# Exploring a minibinder for a bacterial AMP-binding enzyme domain

The starting design is a 68-residue minibinder that lays two helices against a bacterial AMP-binding enzyme C-terminal domain-containing protein, covering target strands and nearby loops.

Target sequence: MEVKDRLKDLIKSGGEWISSVDLENALMGHPKVKEAAVVAIPHPKWQERPLAVVVPRGEAPSPEELNAHLLQAGFAKWQLPDAYVFVAEIPRTSAGKFLKRALREQYKDYYGGA

Starting binder: SNFFKALKKKKNKIIEKMLDFMMYDLFMEIKRLKKKGDEKSKKEAKRLKKIYKILRKIYMKILEELQQ

Folding the sequences together gives this model.
Amino acid sequence: MEVKDRLKDLIKSGGEWISSVDLENALMGHPKVKEAAVVAIPHPKWQERPLAVVVPRGEAPSPEELNAHLLQAGFAKWQLPDAYVFVAEIPRTSAGKFLKRALREQYKDYYGGA
Amino acid sequence: SNFFKALKKKKNKIIEKMLDFMMYDLFMEIKRLKKKGDEKSKKEAKRLKKIYKILRKIYMKILEELQQ
């Protein structure tokens, strides 16, 4: 069941599927991005939407720069993160992987807040 | 008629889960066919994409009904 290992990578947005890993890989191709984690955040209209948590390499790029970069990489407008959060570091598990559960919990209300 | 509203909501939750499963399988197959990339696979991916769009339209209506 190879598909089940990939369910964690997929963001379900309004009946569409967005690959968080594909977004992360594309973002890390930008010269101003050191690391990027993309997480699924609850959204009142779209079920889930992507949020990108970015560690900049020096000066932080603007969200507009990153959107343009993703569009140039072939992503559709509906696949782009709704928000970018710039941080000094991304939390990791003891195995060295991004601790995305912590990011989802930290930002869970980002799109659904009153 | 709270009974009938509850029954409709239960029905819609079942339909939502069924469509979610079907649409996920279609999405993964479309992705596989596009990655394969030969002309036969591309043609099949386009056919499946049309079916996906129809199912998604129904799915979004079900979601709206569940949200009220």

The first helix meets target Leu10, Lys12, Gly15 and Trp17. The second lies over the target's Gly14–Gly15 turn and reaches its Trp46 and Gln47. No experiments stand behind these structures or binding outcomes; all are predictions. Each mutant is compared with the parent sequence, meaning the best design so far, and mutations always refer to the binder.

## 1. Tyr59His

Q: Binder Tyr59, on the second helix, hydrogen-bonds to target Lys12 and Gln47 and rests on Gly15. What does Tyr59His do to predicted binding?

A: It weakens it. No reliable placement emerges, but histidine may be too short to span the same partners.

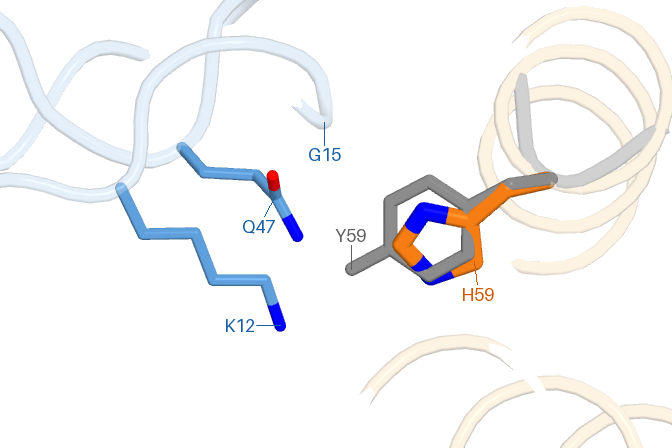
Tyr59His is overlaid on the parent's pose beside target Lys12, Gly15 and Gln47, with the old side chain gray, the new orange and target residues blue. Only one of the repeated predictions is pictured each time, with dashes for its possible hydrogen bonds; the text goes by what most predictions agree on, which may be fewer bonds.

## 2. Met60Thr

Q: Binder Met60, also on the second helix, lies against target Gly14 and Trp46. Is Met60Thr predicted to bind worse than the parent sequence?

A: Yes, it is worse, and its placement is uncertain. Short, branched threonine may lack the reach, and it generally suits helices less well.

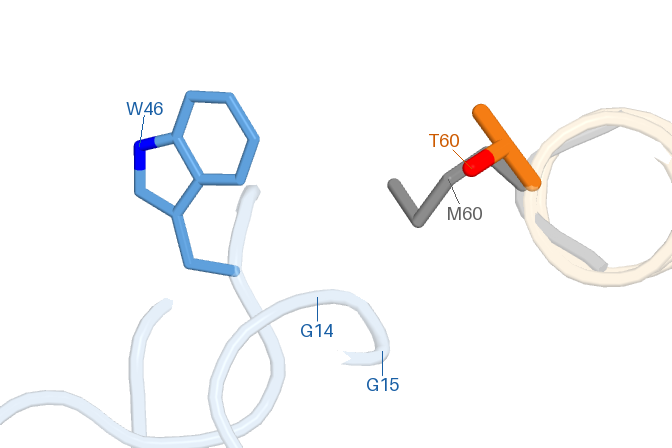
Met60Thr is shown with target Gly14, Gly15 and Trp46.

## 3. Leu63Val

Q: A helical turn later, binder Leu63 leans on target Gln47. Is predicted binding preserved in Leu63Val?

A: Yes, essentially. Valine only grazes that glutamine, suggesting that close packing here matters little. The parent sequence stays.

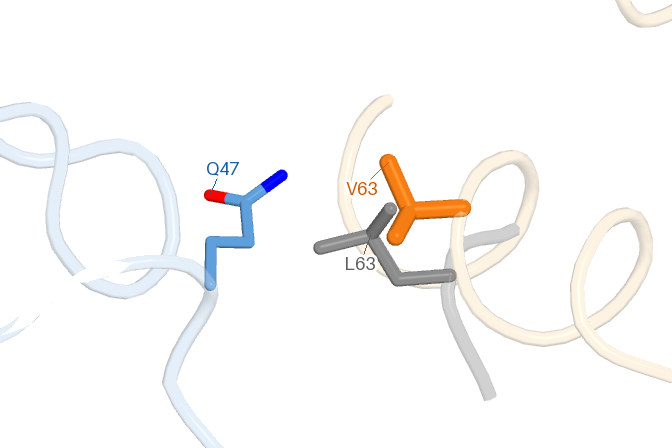
Leu63Val appears beside target Gln47.

## 4. Asp20Gln

Q: Binder Asp20, on the first helix, forms a salt bridge with target Lys12. What does Asp20Gln do?

A: It weakens predicted binding, leaving no dependable pose. Losing the charge pair, with no other mutation to compensate, is a plausible cause.

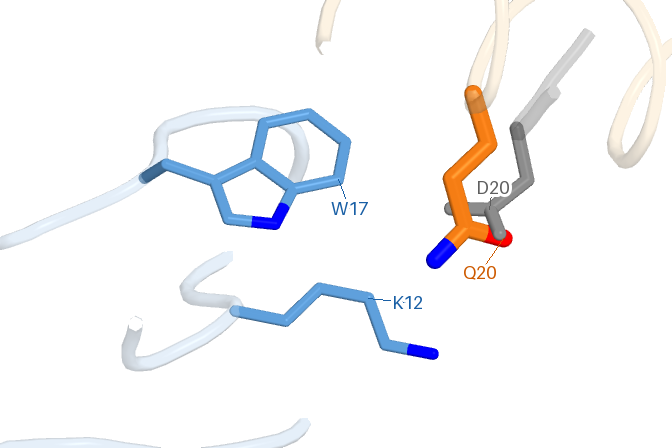
Asp20Gln is shown with target Lys12 and Trp17.

## 5. Asp20Glu

Q: Asp20Glu lengthens that same acidic partner of target Lys12. Is this mutant expected to bind worse than the parent sequence?

A: No, it is equivalent, probably because glutamate keeps the salt bridge. Binder Lys31 gains a bridge to target Asp22, while binder Tyr59 loses its hold on target Lys12. The mutation is not kept.

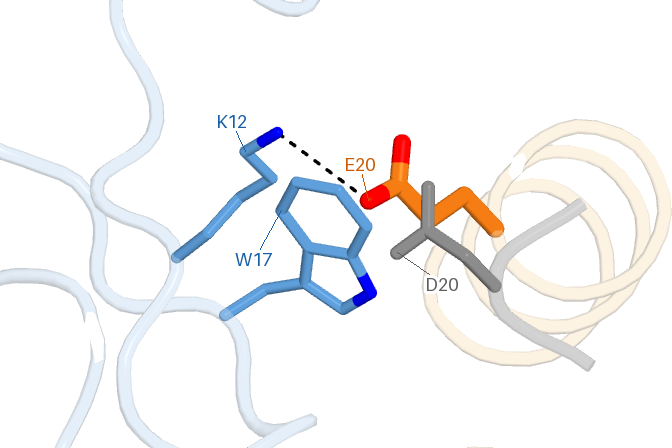
Asp20Glu appears with target Lys12 and Trp17.

## 6. Arg56His

Q: Binder Arg56, on the second helix, hydrogen-bonds to the target's Gly14 backbone, covers its Gly15 and pairs with its Glu16. Is predicted binding preserved in Arg56His?

A: No, it's reduced, and the pose is unresolved. A short, mostly neutral ring probably cannot maintain arginine's interactions.

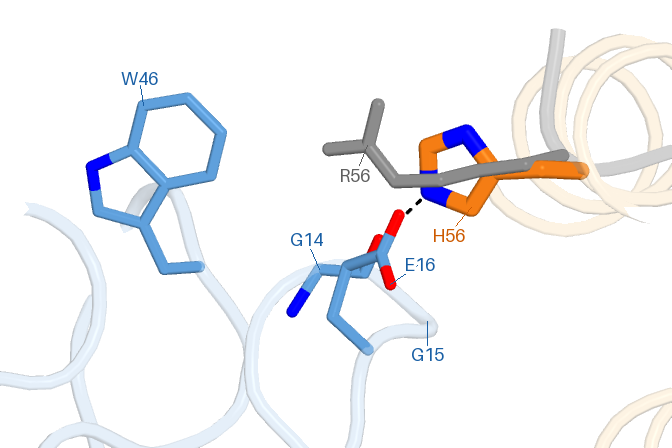
Arg56His is shown with target Gly14, Gly15, Glu16 and Trp46.

## 7. Tyr52Lys/Arg56Asn

Q: Binder Tyr52 hydrogen-bonds to target Trp17 and the Gly15 backbone, one helical turn from binder Arg56 and its bridge to target Glu16. What does Tyr52Lys/Arg56Asn do?

A: Nothing notable; predicted binding holds steady. Binder Asn56 keeps the bond to target Gly14, while binder Lys52 keeps the one to target Gly15 and takes over the salt bridge. The positive charge can apparently move between positions. The parent sequence stays.

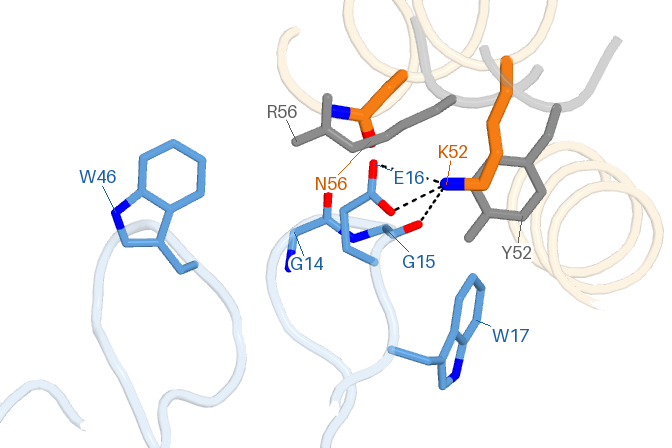
Tyr52Lys/Arg56Asn appears with target Gly14, Gly15, Glu16 and Trp17.

## 8. Glu16Asp

Q: The binder's own Glu16, on the first helix, forms a salt bridge with target Lys12. Is Glu16Asp predicted to bind worse than the parent sequence?

A: Yes, it is worse, with no trustworthy placement. The charge is unchanged, so shorter reach or a less stable helix may be responsible.

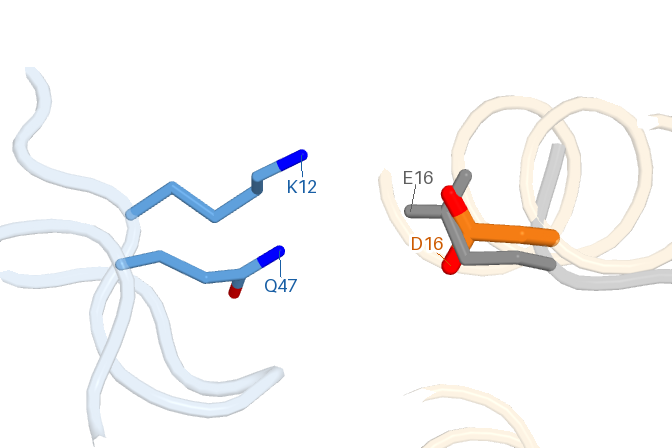
Binder Glu16Asp is shown with target Lys12 and Gln47.

## 9. Met60Tyr/Leu63Gln

Q: Binder Met60 touches target Gly14 and Trp46, and binder Leu63 touches target Gln47. Is predicted binding preserved in Met60Tyr/Leu63Gln?

A: No, it's reduced, and the new contacts are uncertain. A rigid ring may fit poorly against the turn, but either mutation could be at fault.

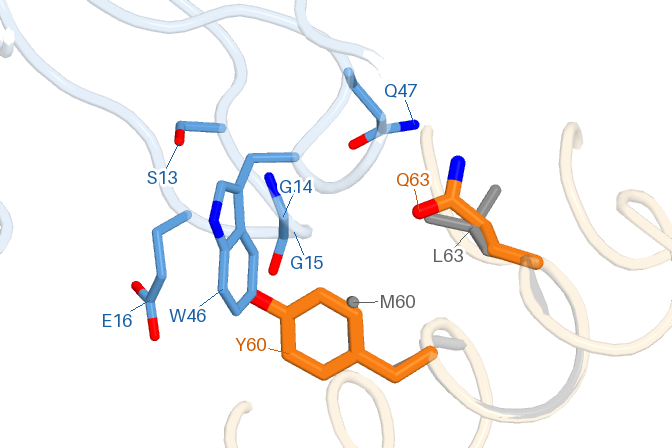
Met60Tyr/Leu63Gln is overlaid on the parent's pose near target Gly14, Trp46 and Gln47.

## 10. Asp20Ser/Met60Arg

Q: Binder Asp20 pairs with target Lys12, while binder Met60 rests on target Gly14 and Trp46. What does Asp20Ser/Met60Arg do?

A: It strengthens predicted binding. Serine hydrogen-bonds to target Lys12, and arginine bonds to the target's Gly14 backbone and forms a salt bridge with its Glu16. These gains may outweigh hydrogen bonds lost by binder Tyr52, Arg56 and Tyr59, though neither mutation can be credited alone. Both enter the parent sequence.

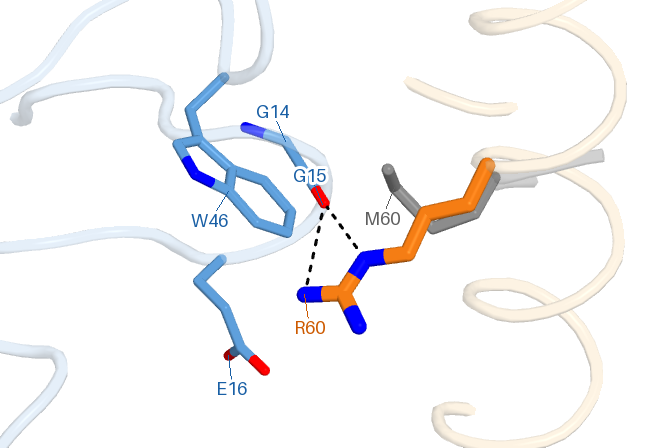
Met60Arg appears with target Gly14, Gly15, Glu16 and Trp46.

## 11. Tyr24Met

Q: Binder Tyr24, on the first helix, now sits against target Leu7, Leu10 and Trp17. Is Tyr24Met expected to bind worse than the parent sequence?

A: No, it is far better. Methionine touches the same residues, and a backbone hydrogen bond appears between binder Ser20 and target Trp17. A flexible, nonpolar chain probably fits this hydrophobic patch better than a stiff ring. Met24 is carried forward.

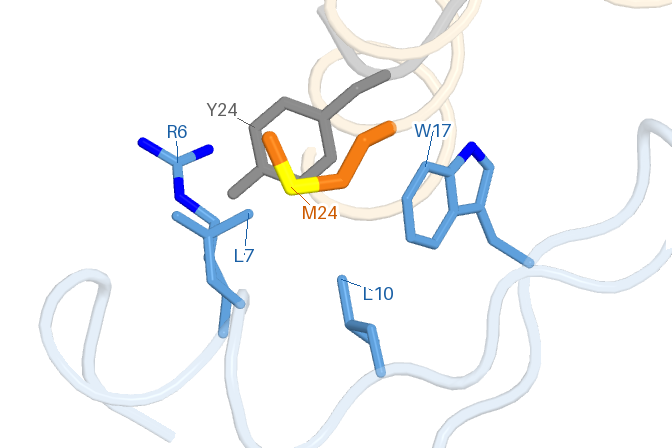
Tyr24Met is shown with target Arg6, Leu7, Leu10 and Trp17.

## 12. Arg60Tyr/Gln67Ser

Q: Binder Arg60 engages target Gly14 and Glu16, and Gln67, near the binder's end, hydrogen-bonds to the target's Lys45 backbone. Is predicted binding preserved in Arg60Tyr/Gln67Ser?

A: No, it's greatly reduced, and no convincing pose remains. Tyrosine lacks arginine's charge and serine lacks glutamine's reach, so both may contribute.

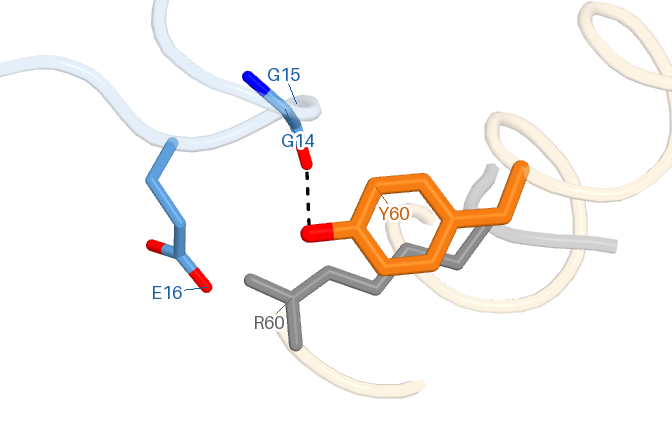
Arg60Tyr appears with target Gly14, Gly15 and Glu16.

## 13. Met23Leu/Met24Tyr

Q: Binder Met23 rests on target Gly15, and its neighbour Met24 on target Leu7, Leu10 and Trp17. What does Met23Leu/Met24Tyr do?

A: It weakens predicted binding. Leucine only brushes target Gly15 and Trp17, while tyrosine covers the patch and adds target Val3. Binder Arg60 loses its salt bridge and binder Ser20 its backbone bond, although other contacts form. Given mutant 11, the returning tyrosine is a likely cause: touching more need not mean fitting better.

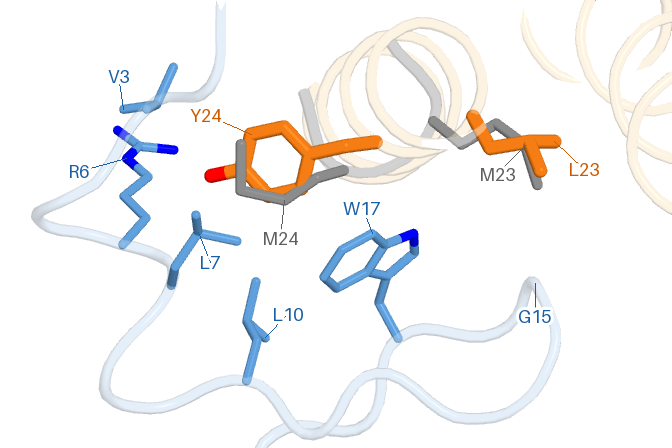
Met23Leu/Met24Tyr is shown with target Val3, Leu7, Leu10, Gly15 and Trp17.

## 14. Lys17Glu/Met23Ser

Q: On the first helix, binder Lys17 has no lasting target contact, and binder Met23 touches target Gly15. Is Lys17Glu/Met23Ser predicted to bind worse than the parent sequence?

A: No, it is better. Serine hydrogen-bonds to target Trp17, and binder Tyr52 shifts its bonding from target Gly15 to target Glu16 and the Trp17 backbone. The binder's Ser20 backbone bond and Arg60 salt bridge are lost. Small, polar serine may let the helices settle differently, but the new glutamate could also help through overall charge. Both mutations are kept.

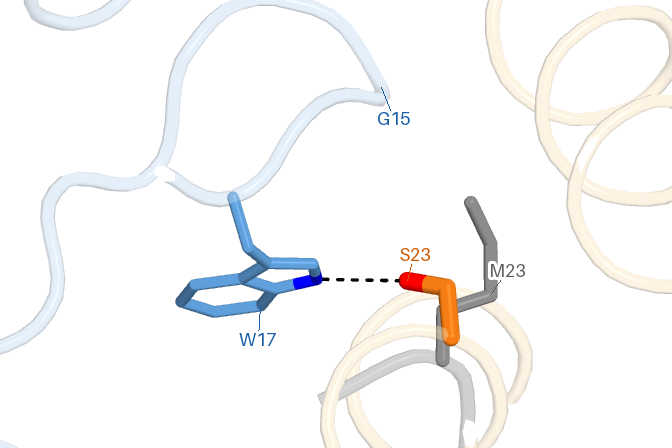
Met23Ser appears with target Gly15 and Trp17.

## 15. Met28Leu/Lys46Arg

Q: Binder Met28, on the first helix, touches target Leu10, while binder Lys46, on the second, has no regular target partner. Is predicted binding preserved in Met28Leu/Lys46Arg?

A: Yes, essentially. Leucine contacts target Leu10 and Arg6, and the new arginine remains unengaged. Both swaps conserve side-chain character, which probably explains the tolerance. Neither is kept.

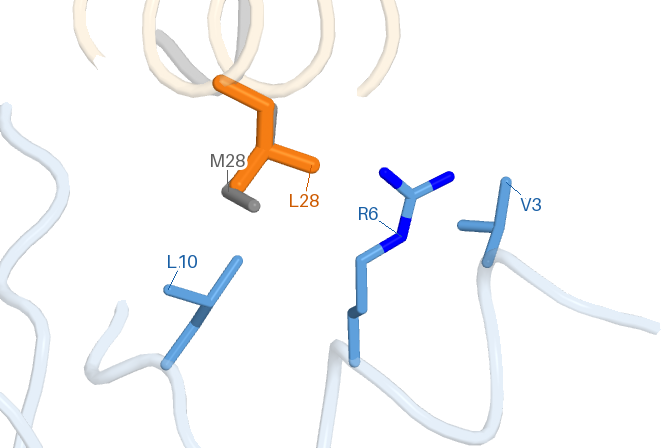
Met28Leu is shown with target Val3, Arg6 and Leu10.

## 16. Met24Tyr/Arg60Met

Q: Binder Met24 nestles against target Leu7, Leu10 and Trp17, and binder Arg60 bonds to the target's Gly14 backbone. What does Met24Tyr/Arg60Met, which restores both starting residues, do?

A: It sharply weakens predicted binding, and the placement becomes unreliable. A poorer hydrophobic fit and a lost backbone bond may both count, but their shares cannot be separated.

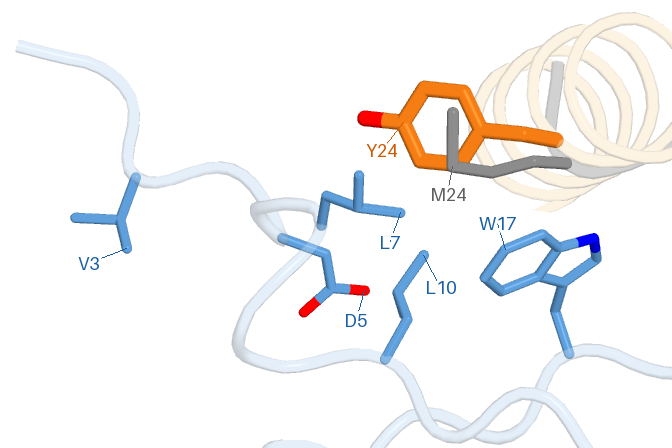
Met24Tyr appears with target Val3, Asp5, Leu7, Leu10 and Trp17.

## The final design and what the target wants

The best design is mutant 14, which carries Lys17Glu/Asp20Ser/Met23Ser/Tyr24Met/Met60Arg. It is predicted to bind far better than the start, with a confidently modelled interface.

Final binder: SNFFKALKKKKNKIIEEMLSFMSMDLFMEIKRLKKKGDEKSKKEAKRLKKIYKILRKIYRKILEELQQ

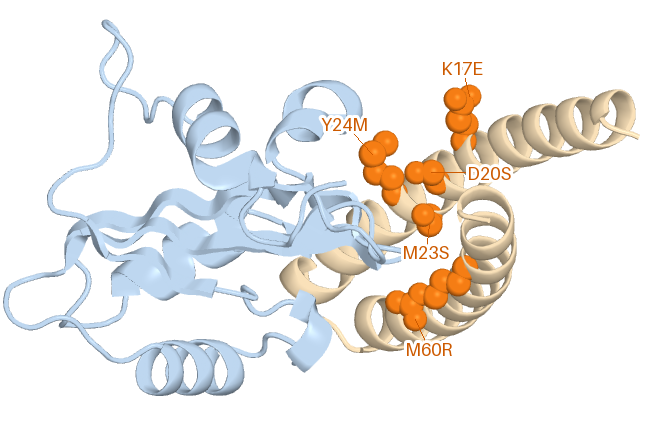
The final complex shows the target in pale blue and the binder in pale orange, with side chains that differ from the start as orange spheres.

On the first helix, the predictions favor nonpolar side chains at positions 24, 27 and 28 over the patch formed by target Leu7, Leu10 and Trp17. Methionine at 24 is the clearest single gain. They also favor glutamate at binder position 16 to reach target Lys12. Serines at 20 and 23 arrive only in paired mutations, and only the latter keeps a steady contact, with target Trp17.

On the second helix, the predictions favor hydrogen-bond donors facing the exposed backbone around the target's glycine turn, plus a positive charge near target Glu16. Binder Tyr52, Arg56 and Arg60 supply these, while binder Tyr59 covers the turn and bonds to target Gln47. Binder positions 28 and 63 tolerate the conservative swaps tried.

In the binder, the predictions argue against aspartate at 16, glutamine alone at 20, tyrosine at 24, histidine at 56 or 59, and threonine at 60. Tyrosine at 60 is also suspect, though it appears only alongside other mutations.